# Reshaping a minibinder against an Aquabacterium protein

The starting design is a 66-residue minibinder that lays four strands across a largely strand-built face of its target, a PEP-CTERM sorting domain-containing protein from Aquabacterium.

Target sequence: MVEFSSGRWEDGKLLLTPEEAASDWRITSSFTNANGFRSIAINDAAFSFDYFTYVIGPFPGTVSALIAGNSLKPGTTYHIEVEFDNTVDFITPTAGELRNGFALYSTTTFLSVTVVPEPETYVLVLAGLGLVGIAARRKLAK

Starting binder: MKIRILRPADDDSVIILKIFQTKKKSDDGEDLYKARLIYIKKEGNKITVESESIFLTKEEIDYLLR

Predicted starting complex, target first:
């Protein structure tokens, strides 16, 4: 399960407003208790931003990426990889000897994030409501 | 673009190499790729992970994969 501390989710994309992107924000991936490796990677196509964090072992059941405010450029798409690698031990005979080994079984979720401006319609509606509110107060005072 | 390669390092360790195209060039004008190396070692129940990201030329990548 992947969760975001801010922004809105739309068709595989996380959309942040400029205000949300100017503050610290967080991606968290929750998973069942398993002994393995979990990671979050975030980068743009040019790797001008390149973030990687990970958690090892069974507890806690989450990995989080804390992204500092103002790290993302508006209009740029950033790729997010959330990867879960499980380890499985095995023992193989080699020349009459038992050898330890392990295998990785991986699940990767691909997401993106972009900083987008608030729609101008929202701003105009809020400004309009404010102007109506001011006008209404003036009429009531008369 | 991403290529994911898993390579055994030792009996108890593996390397995951992820390679991404970039638009960057070296000082000599060769294409640069972003390589993310993830080293995973498992000793019994203990898992150790180390990671590094660097820009590499194709020749350097080929050397790593030899």
């Amino acid at each position: 399960m992947v969760e975001f501390s801010s922004g809105r989710w739309e068709d595989g994309k996380l959309l942040l407003t400029p205000e949300e992107a100017a503050s610290d924000w967080r991606i968290t991936s929750s998973f069942t208790n398993a002994n393995g490796f979990r990671s979050i990677a975030i980068n743009d196509a040019a790797f001008s931003f390149d973030y990687f964090t990970y958690v090892i072992g069974p507890f806690p059941g989450t990995v989080s990426a804390l992204i500092a405010g103002n790290s993302l450029k508006p209009g740029t798409t950033y790729h997010i990889e959330v990867e879960f690698d499980n380890t499985v031990d095995f023992i193989t005979p080699t020349a009459g000897e038992l050898r330890n080994g392990f295998a990785l079984y991986s699940t990767t979720t691909f997401l993106s994030v972009t900083v987008v401006p608030e729609p101008e319609t929202y701003v105009l509606v809020l400004a309009g409501l404010g102007l109506v509110g001011i006008a209404a107060r003036r009429k009531l005072a008369k | 673009m991403k290529i994911r390669i898993l390579r055994p390092a030792d009996d108890d360790s593996v390397i995951i190499l992820k390679i991404f195209q970039t638009k960057k060039k070296s000082d000599d004008g060769e294409d640069l790729y972003k390589a993310r190396l993830i080293y995973i070692k498992k000793e019994g129940n203990k898992i150790t992970v180390e990671s590094e990201s660097i820009f590499l030329t194709k020749e350097e990548i080929d050397y790593l994969l030899r």

In the middle, the binder's Val14, Ile16, Ile38 and Ile40 cover a hydrophobic patch formed by the target's Phe37, Phe52, Phe102 and Leu104. Around them, binder lysines and arginines pair with the target's acidic residues. All structures and outcomes here are computed predictions, and no binding has been measured. Each mutant is built from and compared with the reference, the best design so far.

## Tyrosine in place of Phe20

The binder's Phe20 rests against the target's Phe47. What happens when tyrosine adds a hydroxyl to that ring?

The mutant is strongly favored by the calculation and becomes the reference. Tyr20 keeps the Phe47 contact while touching and hydrogen-bonding to the target's Glu81, and the binder's Ser53 gains a hydrogen bond to the target's Asp50. Tyrosine probably suits this spot because it serves both an aromatic and an acidic neighbor.

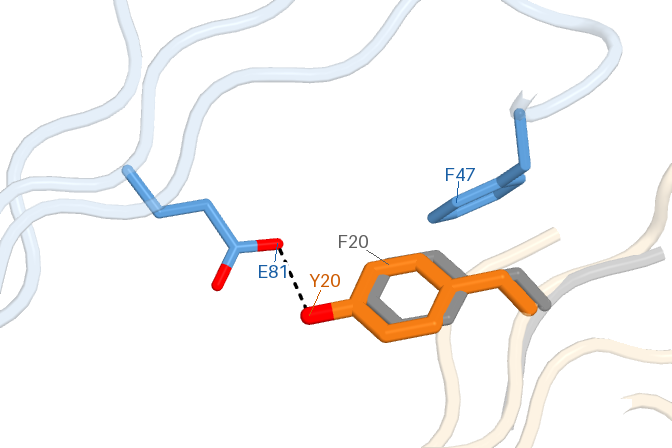
Tyrosine (orange) in place of Phe20 (gray), with the target's Phe47 and Glu81 (blue). Dashes in these pictures mark polar contacts in a single prediction; a bond that most other predictions lack is treated as absent in the text.

## Leucine in place of Lys2, phenylalanine in place of Lys34

The binder's Lys2 touches the target's Phe110 and pairs with Glu81, while its Lys34 touches Phe47 and pairs with Asp50. How does trading both salt bridges for hydrophobic side chains turn out?

The pair is predicted to be helpful, and both mutations are kept. Leu2 has no lasting contact, Phe34 lies against Phe47 and Asp50, and the Ser53 hydrogen bond disappears. Ring-against-ring packing may explain the gain, though this mutant cannot separate the two changes.

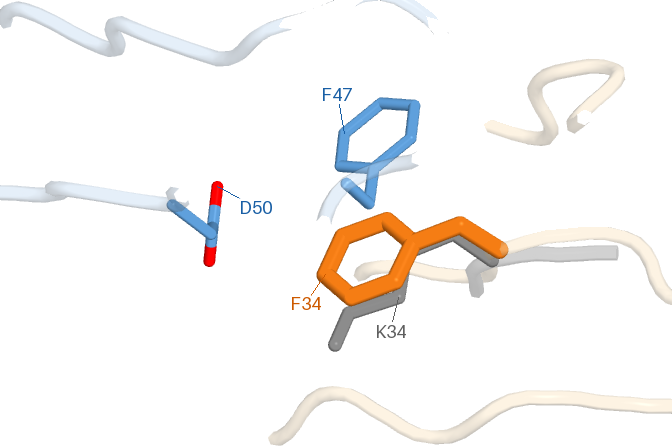
Phenylalanine in place of Lys34, with the target's Phe47 and Asp50.

## Glutamine in place of Arg7

The binder's Arg7 has no consistent partner on the target. Does it matter if it becomes glutamine?

It does: the mutant underperforms in silico and is dropped. Gln7 has no partner either, so the contacts leave this result unexplained.

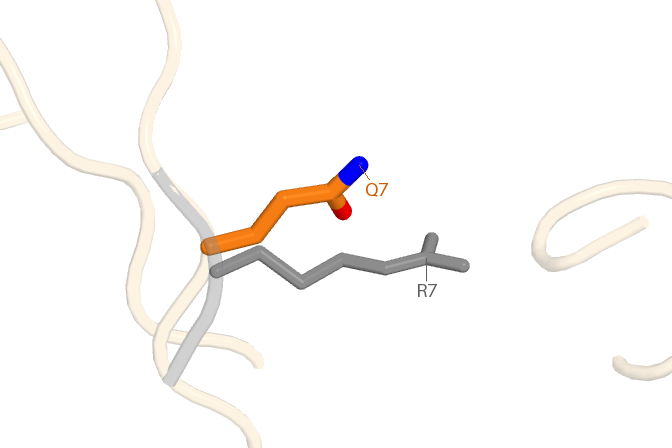
Glutamine in place of Arg7, with no target residue close enough to draw.

## Asparagine in place of Arg36

The binder's Arg36 forms a salt bridge with the target's Asp50 and leans on Phe52. What would a short, neutral asparagine do here?

It is predicted to be very harmful, and the reference stands. The binder can no longer be placed reliably on the target, plausibly because asparagine lacks both arginine's charge and its reach.

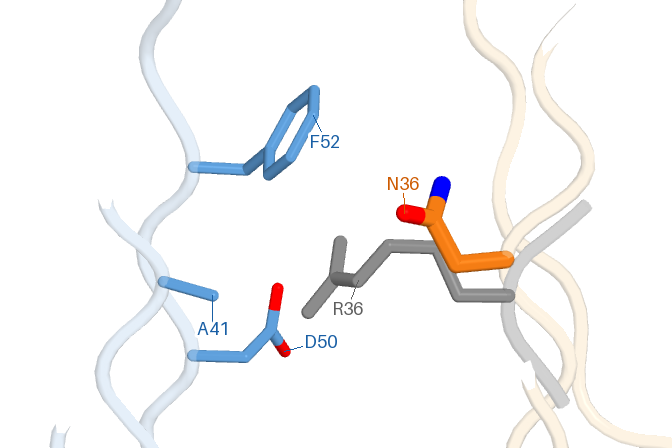
Asparagine in place of Arg36, with the target's Ala41, Asp50 and Phe52.

## Glycine in place of Met1, leucine in place of Ile47

The binder's Met1 touches the target's Phe110, and its Ile47 sits against the target's Gly36 and Ile56. What follows from removing one side chain and rebranching the other?

The calculation disfavors the pair, so neither is kept. Gly1 loses Phe110, which the binder's Leu2 picks up, while Leu47 retains both neighbors and adds the target's Thr87. These contacts offer no clear explanation.

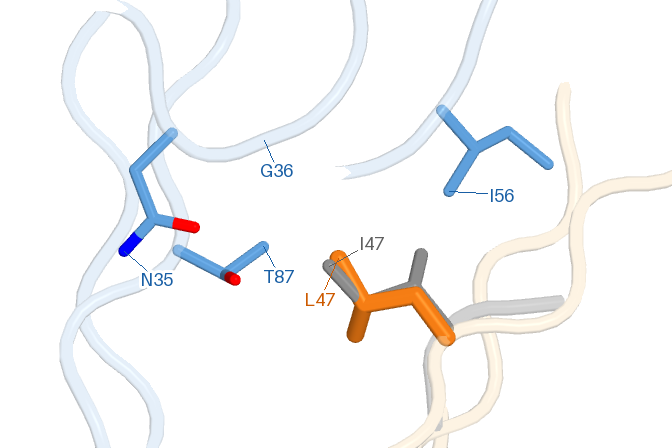
Leucine in place of Ile47, with the target's Asn35, Gly36, Ile56 and Thr87.

## Leucine in place of Phe34

The binder's Phe34 contacts the target's Phe47 and Asp50. Can leucine, also hydrophobic, do the same job?

The mutant underperforms in silico, and Phe34 stays. Leu34 holds Phe47 but loses Asp50, although the binder's Lys23 now meets the target's Ala46. A broad, flat ring seems to cover this surface better.

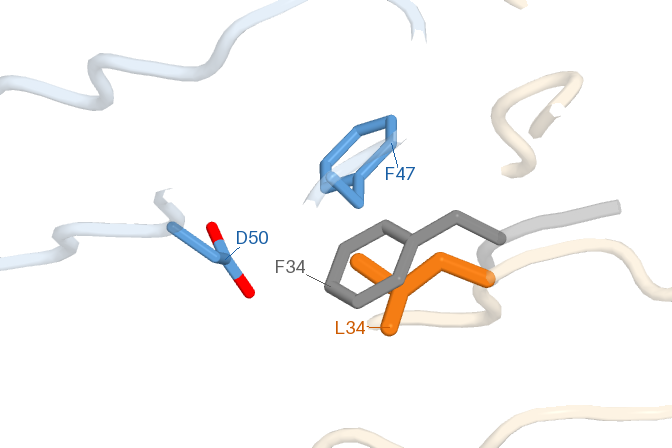
Leucine in place of Phe34, with the target's Phe47 and Asp50.

## Tryptophan in place of Tyr20, leucine in place of Lys24

The binder's Tyr20 spans the target's Phe47 and Glu81, and its loop residue Lys24 rests on Ala46. How do a larger ring and a greasier loop fare?

They are strongly disfavored by the calculation and discarded. Trp20 keeps only Phe47, and Leu24 just grazes Ala46. Losing the Glu81 hydrogen bond likely contributes, but either mutation could carry a cost.

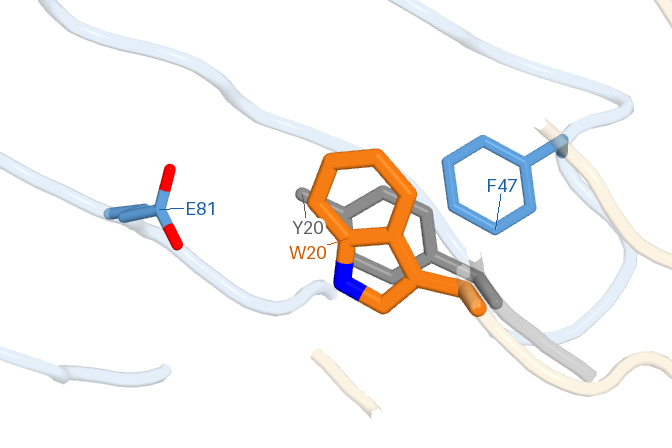
Tryptophan in place of Tyr20, with the target's Phe47 and Glu81.

## Tyrosine in place of Arg36

The binder's Arg36 also has an acidic and an aromatic partner, the target's Asp50 and Phe52. Would tyrosine suit this pair?

The mutation is predicted to be very harmful and is set aside. Tyr36 touches Phe52, but the salt bridge is gone, as are the contacts of the binder's Met1 and Lys24. Packing apparently cannot substitute for charge here.

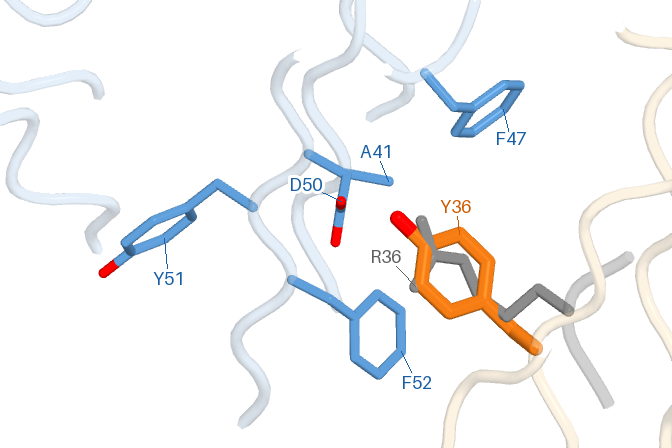
Tyrosine in place of Arg36, with target residues including Asp50 and Phe52.

## Proline in place of Ile38

The binder's Ile38, in the third strand, nestles against the target's Phe37 and Phe52. What does proline do there?

The mutant falls far below the reference in silico. Pro38 reaches only Phe37, and the binder's Met1 and Val14 lose Phe110 and Leu104, respectively. Proline lacks a backbone amide hydrogen, so it may distort the sheet as well as cover less of the patch.

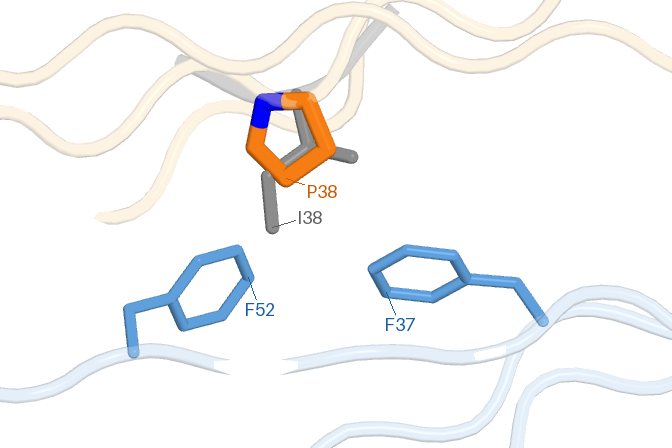
Proline in place of Ile38, with the target's Phe37 and Phe52.

## Threonine in place of Ser13

The binder's Ser13, in the second strand, only brushes the target's Phe102. Does an extra methyl group register?

It is predicted to be harmless but brings no clear gain, so serine stays. Thr13 is just as lightly engaged, which suggests a peripheral position.

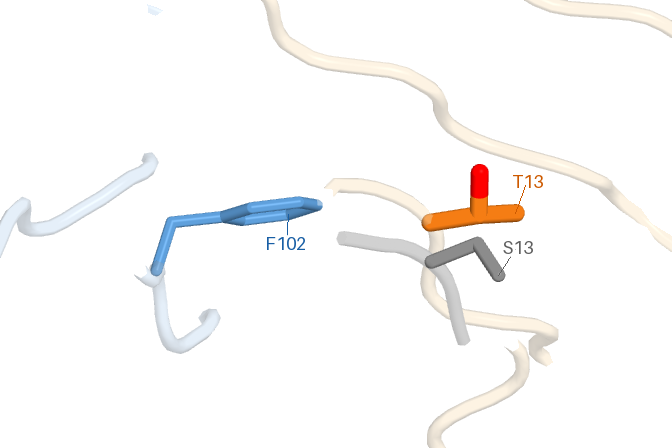
Threonine in place of Ser13, with the target's Phe102.

## Tyrosine in place of Arg4, aspartate in place of Tyr20

The binder's Arg4 pairs with the target's Glu83 and Asp85 and hydrogen-bonds to Ser106, while its Tyr20 engages Phe47 and Glu81. What if both change together?

The calculation strongly disfavors this mutant, which is dropped, and finds no dependable bound arrangement. Removing a positive charge and adding a negative one beside an acidic strand probably causes repulsion, though each mutation's share is unknown.

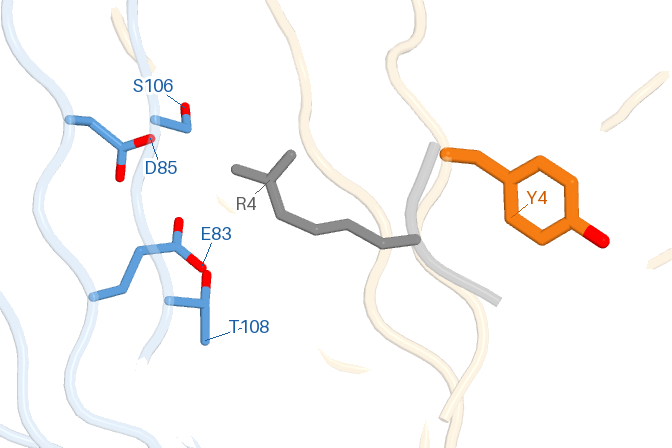
Tyrosine in place of Arg4, overlaid on the reference's pose, with the target's Glu83, Asp85, Ser106 and Thr108.

## Phenylalanine in place of Tyr20

The binder's Tyr20 touches the target's Phe47 and bonds to Glu81. With Phe34 now in the binder, does the hydroxyl still count?

Removing it is predicted to be harmful, so tyrosine remains. Phe20 contacts Phe47 alone, supporting the idea that the link to Glu81 is tyrosine's advantage.

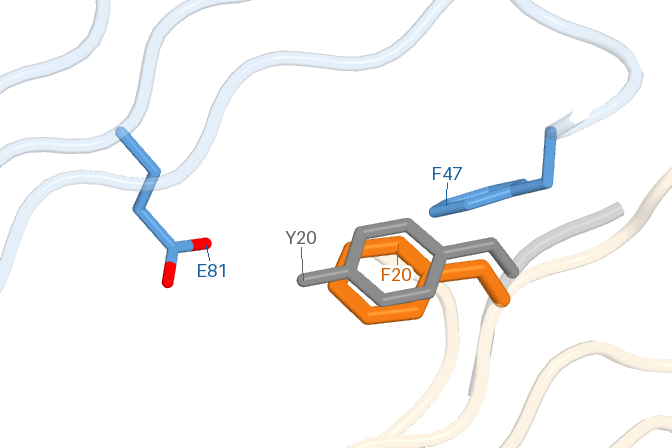
Phenylalanine in place of Tyr20, with the target's Phe47 and Glu81.

## Phenylalanine in place of Arg36

The binder's Arg36 lies on the target's Phe52 and pairs with Asp50, as Lys34 once did. Can phenylalanine take over here too?

The mutant underperforms badly in silico and is discarded. No trustworthy pose emerges. Asparagine, tyrosine and phenylalanine all lack the positive charge, pointing to this salt bridge as the likely common loss.

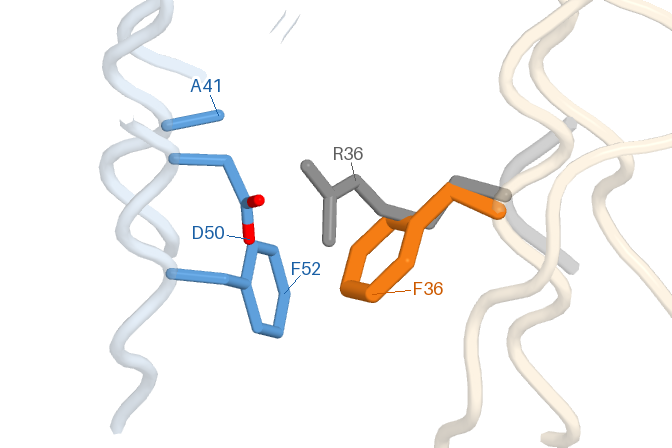
Phenylalanine in place of Arg36, with the target's Ala41, Asp50 and Phe52.

## Phenylalanine in place of Tyr20, lysine in place of Phe34

The binder's Tyr20 and Phe34 share the target's Phe47 and touch Glu81 and Asp50, respectively. What happens when both revert?

The combination is strongly disfavored by the calculation, leaving the reference unchanged. Both residues touch Phe47 and Lys34 regains its salt bridge, but Phe20 misses Glu81 and the binder's Lys24 leaves Ala46. The drop exceeds that from reverting position 20 alone, suggesting that Phe34 makes its own contribution.

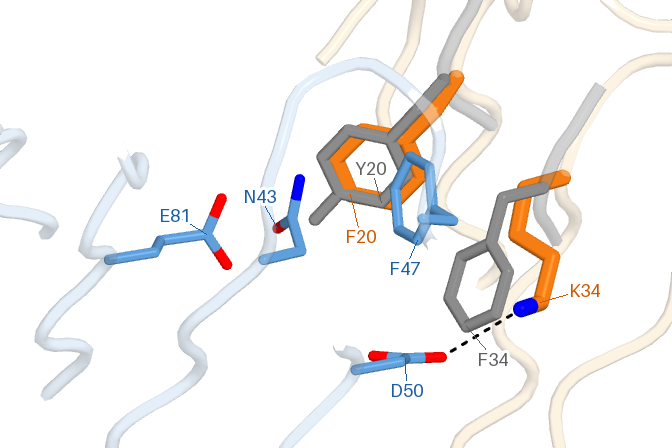
Phenylalanine in place of Tyr20 and lysine in place of Phe34, with the target's Asn43, Phe47, Asp50 and Glu81.

## Asparagine in place of Lys24, alanine in place of Ile38

The binder's Lys24 meets the target's Ala46, and its Ile38 meets Phe37 and Phe52. How does shortening both play out?

It is predicted to be very harmful, and neither mutation is retained. The binder's placement becomes uncertain. Alanine may leave a gap over the aromatic patch, but the loop change could also matter.

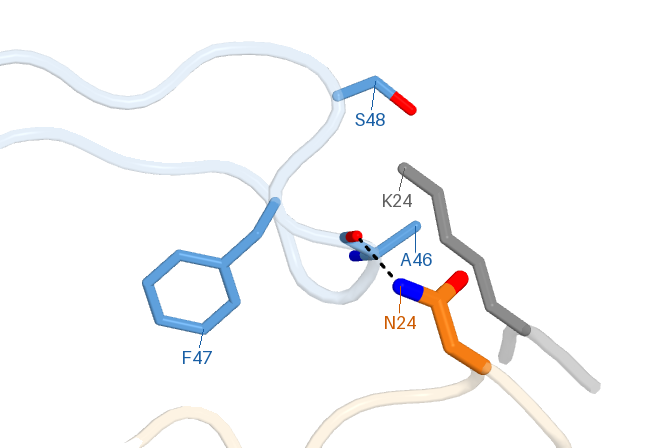
Asparagine in place of Lys24, with the target's Ala46, Phe47 and Ser48.

## Arginine in place of Lys24, phenylalanine in place of Ile40

The binder's Lys24 touches the target's Ala46, while its Ile40 covers Phe37 and Leu104. What do larger side chains bring?

This mutant outperforms the reference in silico and replaces it. Arg24 hydrogen-bonds to the target's Ser48 and the backbone of Ala46. Phe40 keeps the old partners and adds the target's Gly36, Thr87 and Phe102. Nearby, the binder's Ile16 gains Phe37 and its Val14 loses Leu104. Loop anchoring, fuller packing or both may account for the gain.

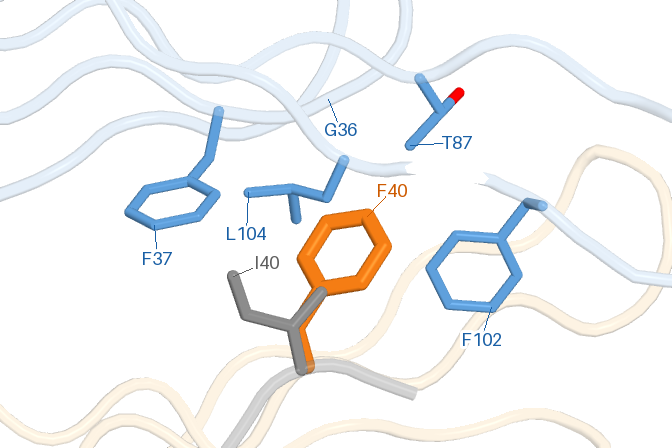
Phenylalanine in place of Ile40, with the target's Gly36, Phe37, Thr87, Phe102 and Leu104.

## What this target wants

The best design overall carries Leu2, Tyr20, Arg24, Phe34 and Phe40. It far outperforms the start in silico, and its interface is predicted with confidence.

Final binder: MLIRILRPADDDSVIILKIYQTKRKSDDGEDLYFARLIYFKKEGNKITVESESIFLTKEEIDYLLR

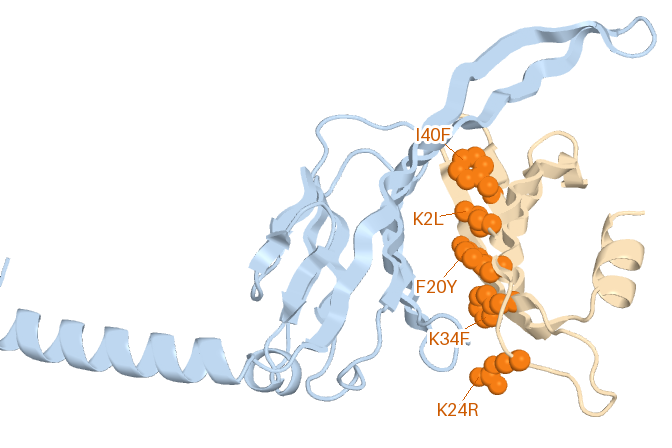
The final complex, with the target pale blue, the binder pale orange and side chains that differ from the start as orange spheres.

The predictions favor a hydrophobic center, with the binder's Ile38 and Phe40, flanked by Val14 and Ile16, covering the target's Phe37, Phe52, Phe102 and Leu104. Beside the target's Phe47 they favor aromatic rings: phenylalanine at binder position 34, and tyrosine at 20, where it also reaches Glu81.

Along the acidic rim they favor long, positive side chains, most clearly the binder's Arg36 opposite Asp50. The binder's Arg4, Lys18 and Lys42 also form modelled salt bridges, though none is tested alone, and Arg24 and Phe40 are supported only as a pair.

The predictions argue against neutralizing binder position 36, putting proline at 38, or giving up the hydroxyl at 20 or the ring at 34. Less directly, they also discourage shrinking the hydrophobic center or bringing negative charge toward the target's acidic strand.